# Nanobody mutations at a helical site on an amidase

A glutamate, set about one helical turn from an arginine, presents its negative charge at the site considered here. The target is the N-acetylmuramoyl-L-alanine amidase of a Caulobacteraceae bacterium, possibly a single domain of it, and the binder is a nanobody. All structures and effects on binding come from computation, not experiment.

Target sequence: MRQITHLVVHCTATPKNTTIASIRRYWKEALGWKSVGYHKIIEANGNIVQLAPDSAITNGVQGHNSTSLHVCYIGGKDEDDRTIGQRQAIAAVLLGWLQKYPKARICGHRDFAGVTKDCPRFSAEKEYGYLYLTAAGKPPQV

Starting nanobody: QVQLVESGGGLVQAEGSLRLSCLVSGDTFDLAGLGWYRQAPGKQREFVARIYPNGRTKYADSVRGRFTISKDNSKKTLYLQMGSLQPEDTAVYYCRLVSLFVYWGQGTQVTVSS

Folding the sequences together gives this model.
């Protein structure tokens, strides 16, 4: 079982109508990846699609993936364009992970050292940090 | 707009060689996945070879060791060097560029006579 220290929020940096199929094709055919970038991806309508089990290591942030879980919203080409459904879905995913990994920290891709891109277009801990208190209302995790 | 133009096809004898070229217009060439596909009469279009931005390559088993994919970023040109050609290599060969979108050339005919 992997030890998880970070719950990382991403955007695809694409238009909102970008499909999961085109993102998977880009990973495979343009980047040459054998695995996916994120554990969960959130469509514009708020639908949560699991791309890999939480036990898998994905390609979300170079050098940090062995201890991270990754959730991504489709969008964020030029600005934080999360829909209401996407905002709520990210919160639900992060809460579920915090209940399983109560010591993990919420962050964005841009919060890692050496990252120059503005992914996910907002401060993930400032936006979602209230979830630490919400998750702490649960019994201690073993 | 990205455009792909293939050239270099033609008629060649078995065991012969051809070099296909694909000139790409636009500024996405260096960062794109690039490849060759082919379609023989009555068959589905099939993968032949792919080259990634970092220079790694992938080949279909049927062409491994006989075909070499390469590119020249300064000329915005993708190549396929085809050696030891056999009649079953007869097909229309298509250039493919992948970014968030897929672009195809119009194809070039390769005919291998016995």
């Amino acid at each position: 079982m992997r030890q998880i220290t970070h719950l990382v929020v991403h955007c695809t940096a694409t238009p909102k109508n970008t499909t999961i199929a085109s993102i998977r094709r880009y990973w495979k055919e343009a980047l040459g990846w054998k695995s996916v970038g994120y554990h969960k991806i959130i469509e514009a309508n708020g639908n949560i699609v699991q791309l890999a089990p939480d036990s898998a290591i994905t390609n979300g942030v170079q050098g940090h993936n062995s201890t991270s879980l990754h959730v991504c919203y489709i969008g964020g080409k030029d600005e934080d364009d999360r829909t209401i459904g996407q905002r709520q879905a990210i919160a639900a995913v992060l809460l579920g992970w915090l209940q399983k990994y109560p010591k993990a920290r919420i962050c964005g891709h841009r919060d890692f050292a050496g990252v120059t891109k503005d992914c996910p277009r907002f401060s993930a801990e400032k936006e979602y940090g209230y979830l630490y208190l919400t998750a702490a209302g649960k019994p201690p995790q073993v | 707009q990205v455009q792909l133009v293939e050239s270099g096809g033609g008629l060649v004898q078995a065991e012969g060689s051809l070099r296909l070229s694909c000139l790409v217009s636009g500024d996405t060439f260096d960062l794109a996945g690039l490849g060759w596909y082919r379609q023989a009469p009555g068959k589905q279009r099939e993968f032949v070879a792919r080259i990634y931005p970092n220079g790694r390559t992938k080949y279909a088993d049927s062409v491994r060791g006989r075909f070499t994919i390469s590119k020249d970023n300064s000329k915005k040109t993708l190549y396929l060097q085809m050696g030891s050609l056999q009649p079953e290599d007869t097909a229309v060969y298509y250039c493919r560029l992948v970014s968030l979108f897929v672009y195809w050339g119009q194809g070039t005919q390769v005919t291998v006579s016995s």

Numbering is sequential along each chain and follows no antibody scheme. Residues belong to the binder unless attributed to the target. Each variant is made from, and compared with, the working design, the best obtained so far.

## 1. R50Y/Y52Q

In CDR2, R50 rests against target E29, and Y52 against target E29 and G32. In this model, R50Y/Y52Q appears to leave the binder worse at binding. The variant cannot be placed reliably, so its contacts offer no explanation.

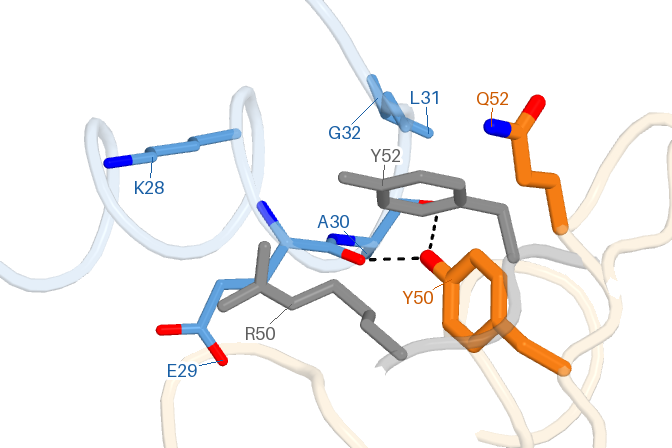
R50Y/Y52Q beside target K28 to G32, with old side chains gray, new ones orange and target residues blue. These views use one predicted model apiece and draw its polar contacts as dashes; a bond that most other predictions lack is treated as absent in the text.

## 2. R50H/R96Y

Both arginines meet target E29; R96, in CDR3, forms a salt bridge with it while lying near the like charge of target R25. With R50H/R96Y, predicted affinity falls sharply. No dependable pose emerges, plausibly because the glutamate loses its positive partners.

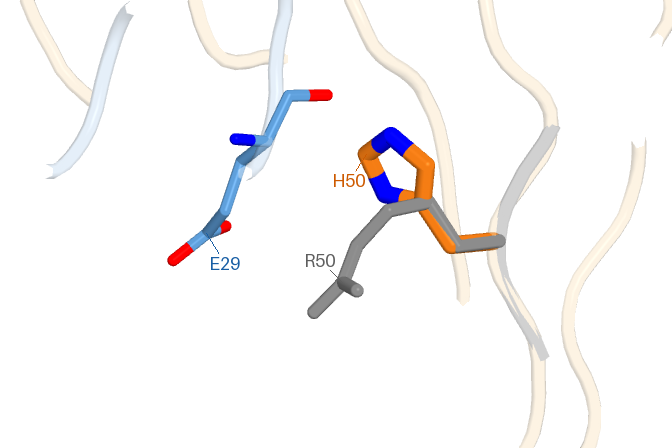
R50H beside target E29, superimposed on the earlier pose.

## 3. V102K

V102, in CDR3, lies against target R25. V102K seems to hurt modelled binding severely. The new arrangement is uncertain, but a lysine here would probably repel the arginine.

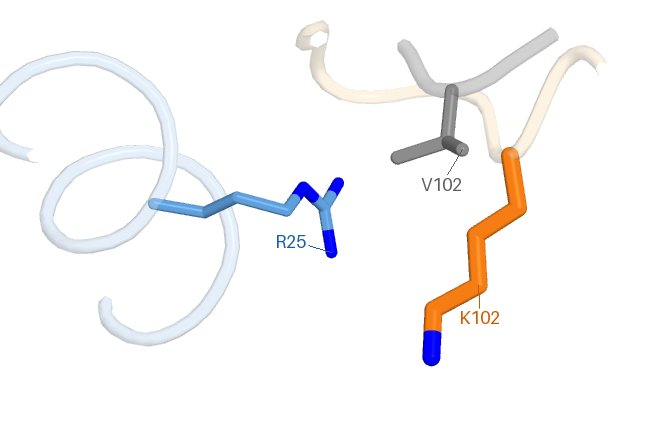
V102K beside target R25, superimposed on the earlier pose.

## 4. R50Y/F101D

R50 contacts target E29, while F101, in CDR3, only grazes target R25. In this model, R50Y/F101D appears to improve binding, and it becomes the working design.

Y50 hydrogen-bonds to the backbone of target E29 and A30, and D101 forms a salt bridge with target R25, which no longer sits close to binder R96. Binder L31 also gains a backbone hydrogen bond to target Y26. Better charge matching is a plausible cause, although neither mutation is tested alone.

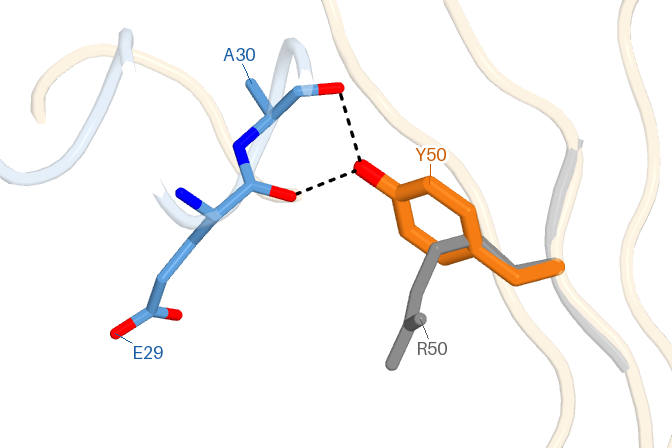
R50Y beside target E29 and A30, with the old binder superimposed on the new pose.

## 5. L31R

Binder L31, in CDR1, bonds to target Y26 through its main chain. With L31R, affinity is expected to stay put, and the mutation is not kept. R31 makes the same bond, which probably depends little on the side chain.

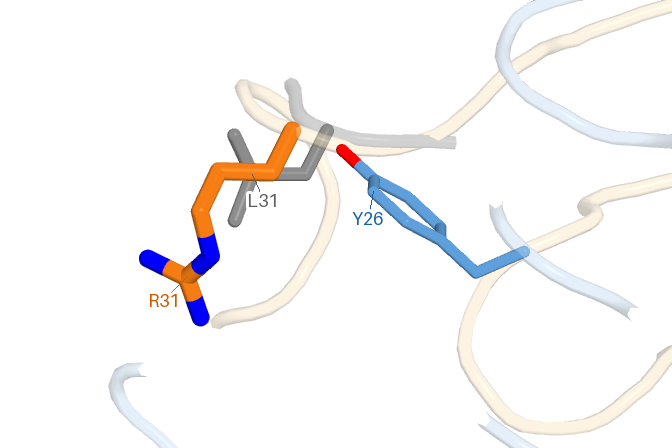
L31R beside target Y26.

## 6. Y50F/R96Y

Y50 bonds to the backbone of target E29 and A30, and R96 pairs with the glutamate's carboxylate. Y50F/R96Y seems to hurt predicted binding. Lacking a hydroxyl, F50 merely brushes those residues, and Y96 finds no lasting contact. Either loss could be responsible.

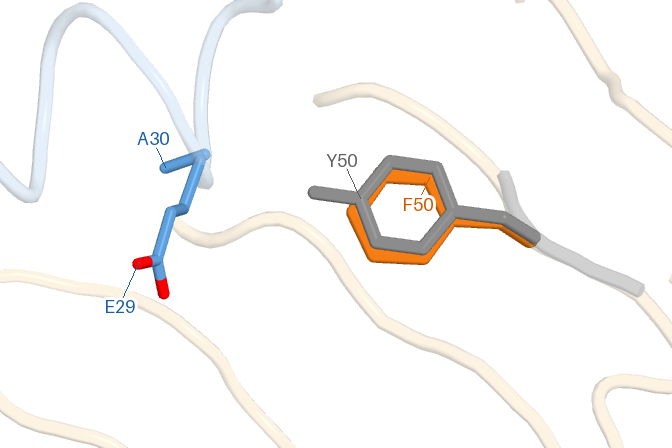
Y50F beside target E29 and A30.

## 7. Y50F/L100F

Y50, with its bonds to the target backbone, now changes alongside L100, a CDR3 residue touching target T14, T18, S22 and I23. In this model, Y50F/L100F leaves binding no better or worse, and the working design stands.

F100 exchanges target T18 for Y26 and retains the leucine's backbone hydrogen bond to target R25. F50 again makes little contact. Unless F100 compensates, the hydroxyl is dispensable, which points to R96Y as the likelier problem in variant 6.

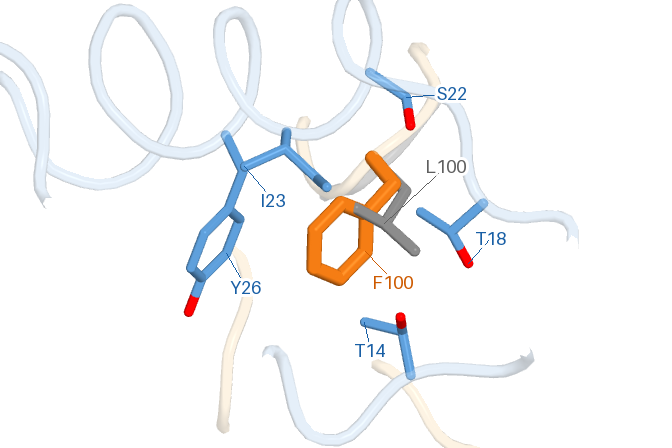
L100F among target T14, T18, S22, I23 and Y26.

## 8. P53I

P53, in CDR2, leans on target L31. With P53I, affinity is predicted to increase, and the mutation is carried forward.

I53 contacts target Y26, A30 and L31 and forms a main-chain hydrogen bond with the backbone of target A30. Nearby, binder R56 gains a bond to the backbone of target G32. Isoleucine supplies a backbone NH, which proline lacks, and a longer hydrophobic reach; both probably suit this end of the helix.

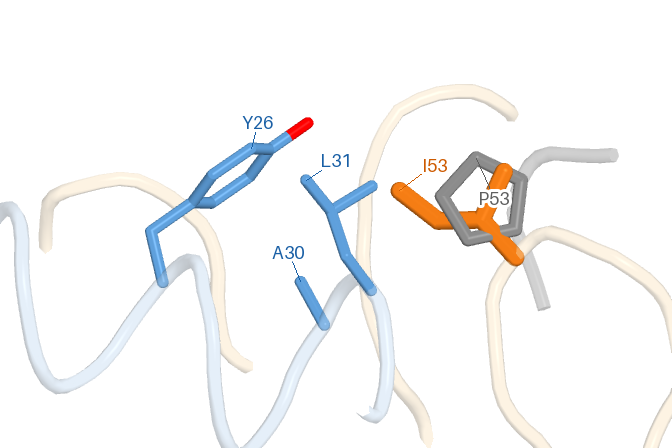
P53I beside target Y26, A30 and L31.

## 9. R96N/V98P

R96 holds its salt bridge to target E29, and V98, also in CDR3, lies across target R25 and E29. R96N/V98P seems to damage computed binding badly. No reliable complex results. Asparagine removes a charge and proline may distort the loop, but their effects cannot be separated.

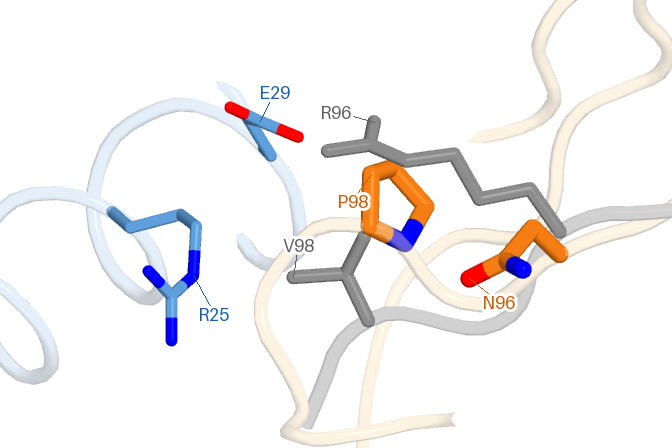
R96N/V98P beside target R25 and E29, superimposed on the earlier pose.

## 10. Y52H

Y52 covers target E29 and G32. In this model, Y52H appears to leave the binder far worse at binding. H52 keeps both contacts and adds a hydrogen bond to the backbone of target E29, so the contacts do not explain the loss. The smaller, more polar ring may cover this surface less well.

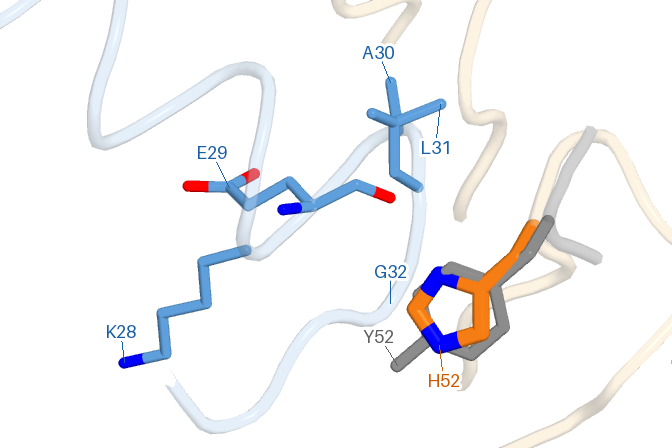
Y52H beside target K28 to G32.

## 11. R56N

R56, in CDR2, donates a hydrogen bond to the backbone of target G32. With R56N, predicted affinity stays about level, and R56 is retained. N56 makes no persistent contact, suggesting that this bond contributes little.

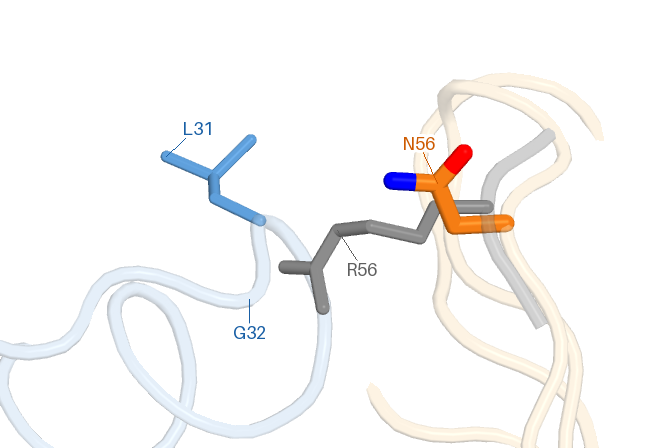
R56N beside target L31 and G32.

## 12. L31R/Y50R

Binder L31 bonds through its backbone to target Y26, while Y50 touches target E29 and bonds to its main chain. L31R/Y50R seems to help modelled binding and becomes the working design.

R31 preserves the backbone bond, and the restored R50 now forms a salt bridge with target E29. Y52 extends its contacts to target A30 and L31. Since L31R alone is neutral in variant 5, the salt bridge is the likelier cause, though that comparison predates I53.

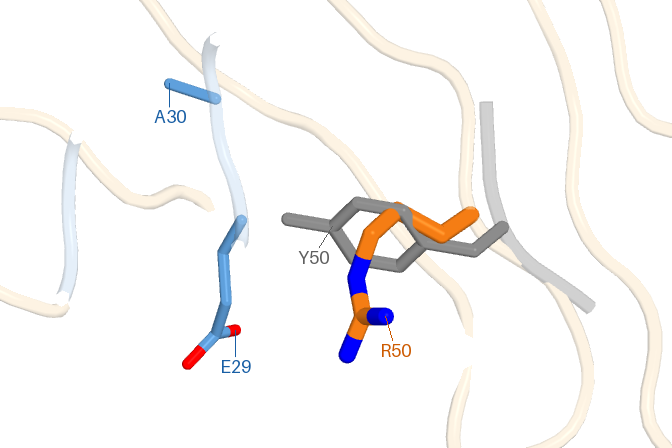
Y50R beside target E29 and A30.

## 13. Y52S/V98L

Y52 now spans target E29 to G32, and V98 sits against target R25 and E29. In this model, Y52S/V98L appears to weaken binding greatly. The variant has no trustworthy pose. Serine gives up the aromatic surface and leucine may crowd the helix, so either could contribute.

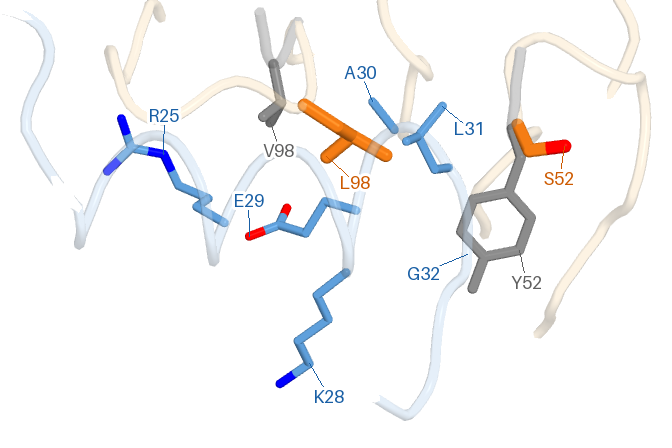
Y52S/V98L beside target R25 and K28 to G32, superimposed on the earlier pose.

## 14. R50M/I53P

R50 pairs with target E29, while I53 touches target Y26 and A30 and bonds to the latter's backbone. With R50M/I53P, affinity is expected to decrease steeply. M50 scarcely reaches the glutamate, and P53 returns to target L31 without the hydrogen bond. A new backbone bond between binder G33 and target A30 apparently cannot offset these losses.

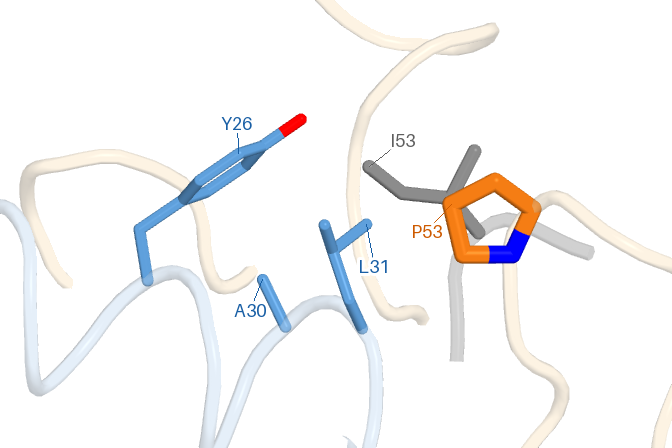
I53P beside target Y26, A30 and L31.

## 15. R31S/R50Y

R31 bonds through its main chain to target Y26, and R50 makes its salt bridge with target E29. R31S/R50Y seems to hurt predicted binding.

S31 keeps the bond, but Y50 replaces the salt bridge with a hydrogen bond to the glutamate's backbone, and Y52 loses touch with target A30 and L31. This roughly reverses variant 12 and supports a preference for arginine at position 50 in this background.

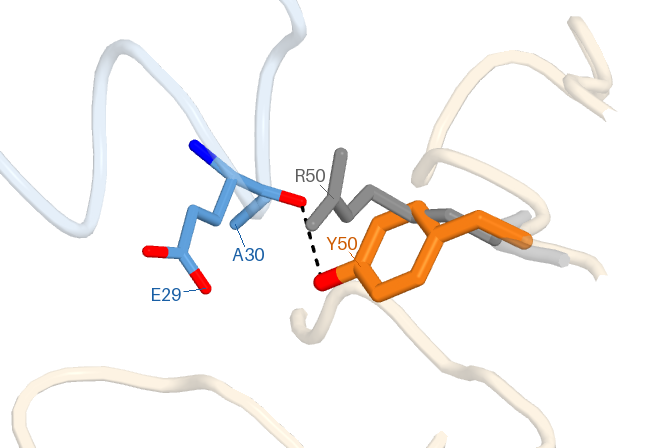
R50Y beside target E29 and A30.

## 16. A32V/S99T

A32, in CDR1, only skims target A30, as S99, in CDR3, does target Y26. In this model, A32V/S99T appears to make no real difference to binding, and it is not adopted. Both larger side chains remain marginal to the interface, which may explain the tolerance.

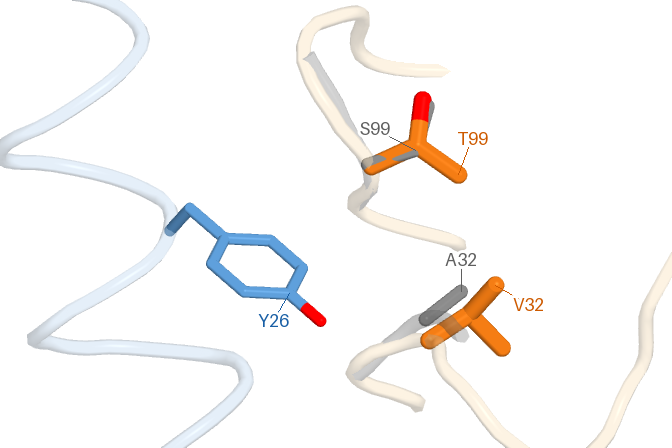
A32V/S99T with target Y26.

## 17. Y52F/R96P

Y52 lies over target E29 to G32, and R96 pairs with target E29, once more close to target R25. With Y52F/R96P, affinity is predicted to decrease. F52 covers the same residues, but P96 has no stable contact and R50 also loses its salt bridge. The lost charge pairing is the likelier cause, although a role for the tyrosine hydroxyl is not excluded.

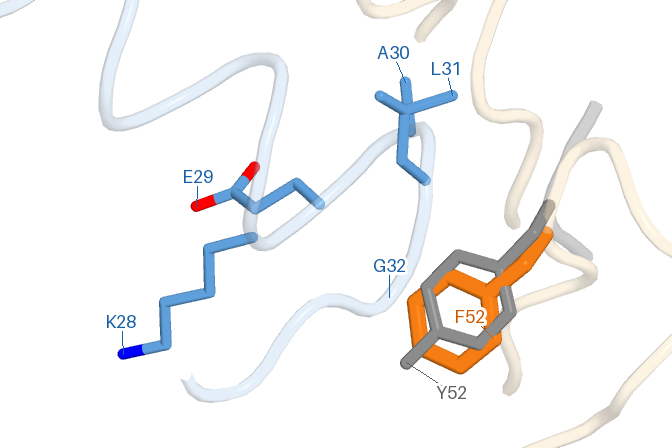
Y52F beside target K28 to G32.

## 18. R31P/R50E

R31 offers its backbone to target Y26, and R50 its charge to target E29. R31P/R50E seems to hurt computed binding severely. No convincing pose is found. Proline cannot donate a backbone hydrogen bond, and E50 would face another carboxylate, so both mutations are suspect.

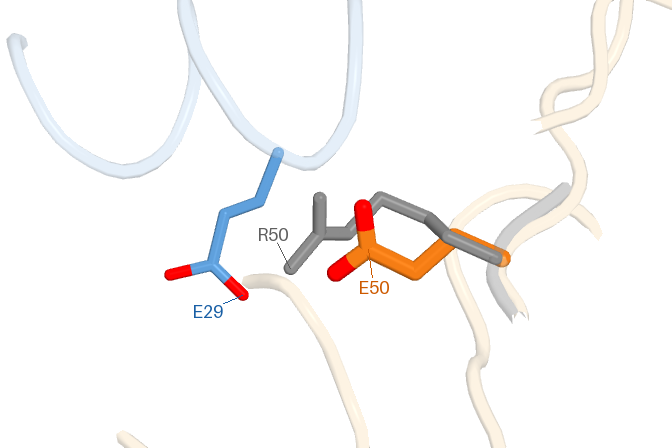
R50E beside target E29, superimposed on the earlier pose.

## The resulting design and the preferences of the site

The best design is variant 12, which differs from the start by L31R/P53I/F101D. It is predicted to bind far better than the starting nanobody, with a confidently modelled interface.

Final nanobody: QVQLVESGGGLVQAEGSLRLSCLVSGDTFDRAGLGWYRQAPGKQREFVARIYINGRTKYADSVRGRFTISKDNSKKTLYLQMGSLQPEDTAVYYCRLVSLDVYWGQGTQVTVSS

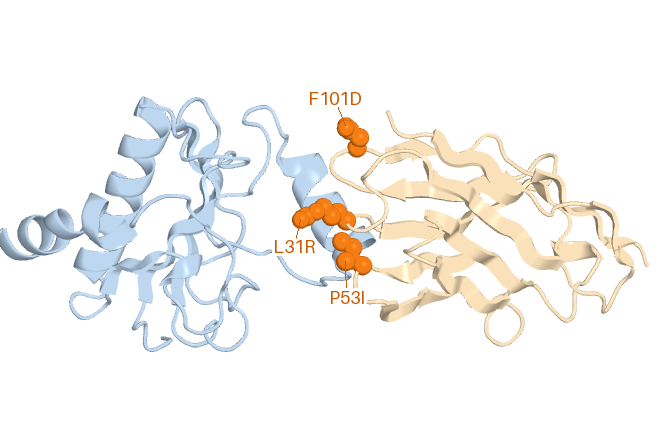
The final complex, with the target pale blue, the binder pale orange and the side chains of L31R/P53I/F101D as orange spheres.

The predictions favor a binder that meets target E29 with arginines at positions 50 and 96. Over the end of the target helix, they favor a large aromatic ring at 52, where histidine is a poor substitute for tyrosine, and a hydrophobic residue with a free backbone NH at 53. Valines at 98 and 102 lie against target R25, and L100 bonds to it through the main chain. Aspartate at 101 suits that arginine chemically, but its benefit is never isolated and its salt bridge is not among the final contacts.

Binder position 31 appears to act through its backbone, while 32, 56, 99 and 100 tolerate the substitutions tried. The predictions argue against lysine at 102, smaller polar residues at 52 and removal of the charges facing target E29. Proline at 31, 53, 96 or 98 is also disfavored, although only at 53 is its effect seen apart from other mutations.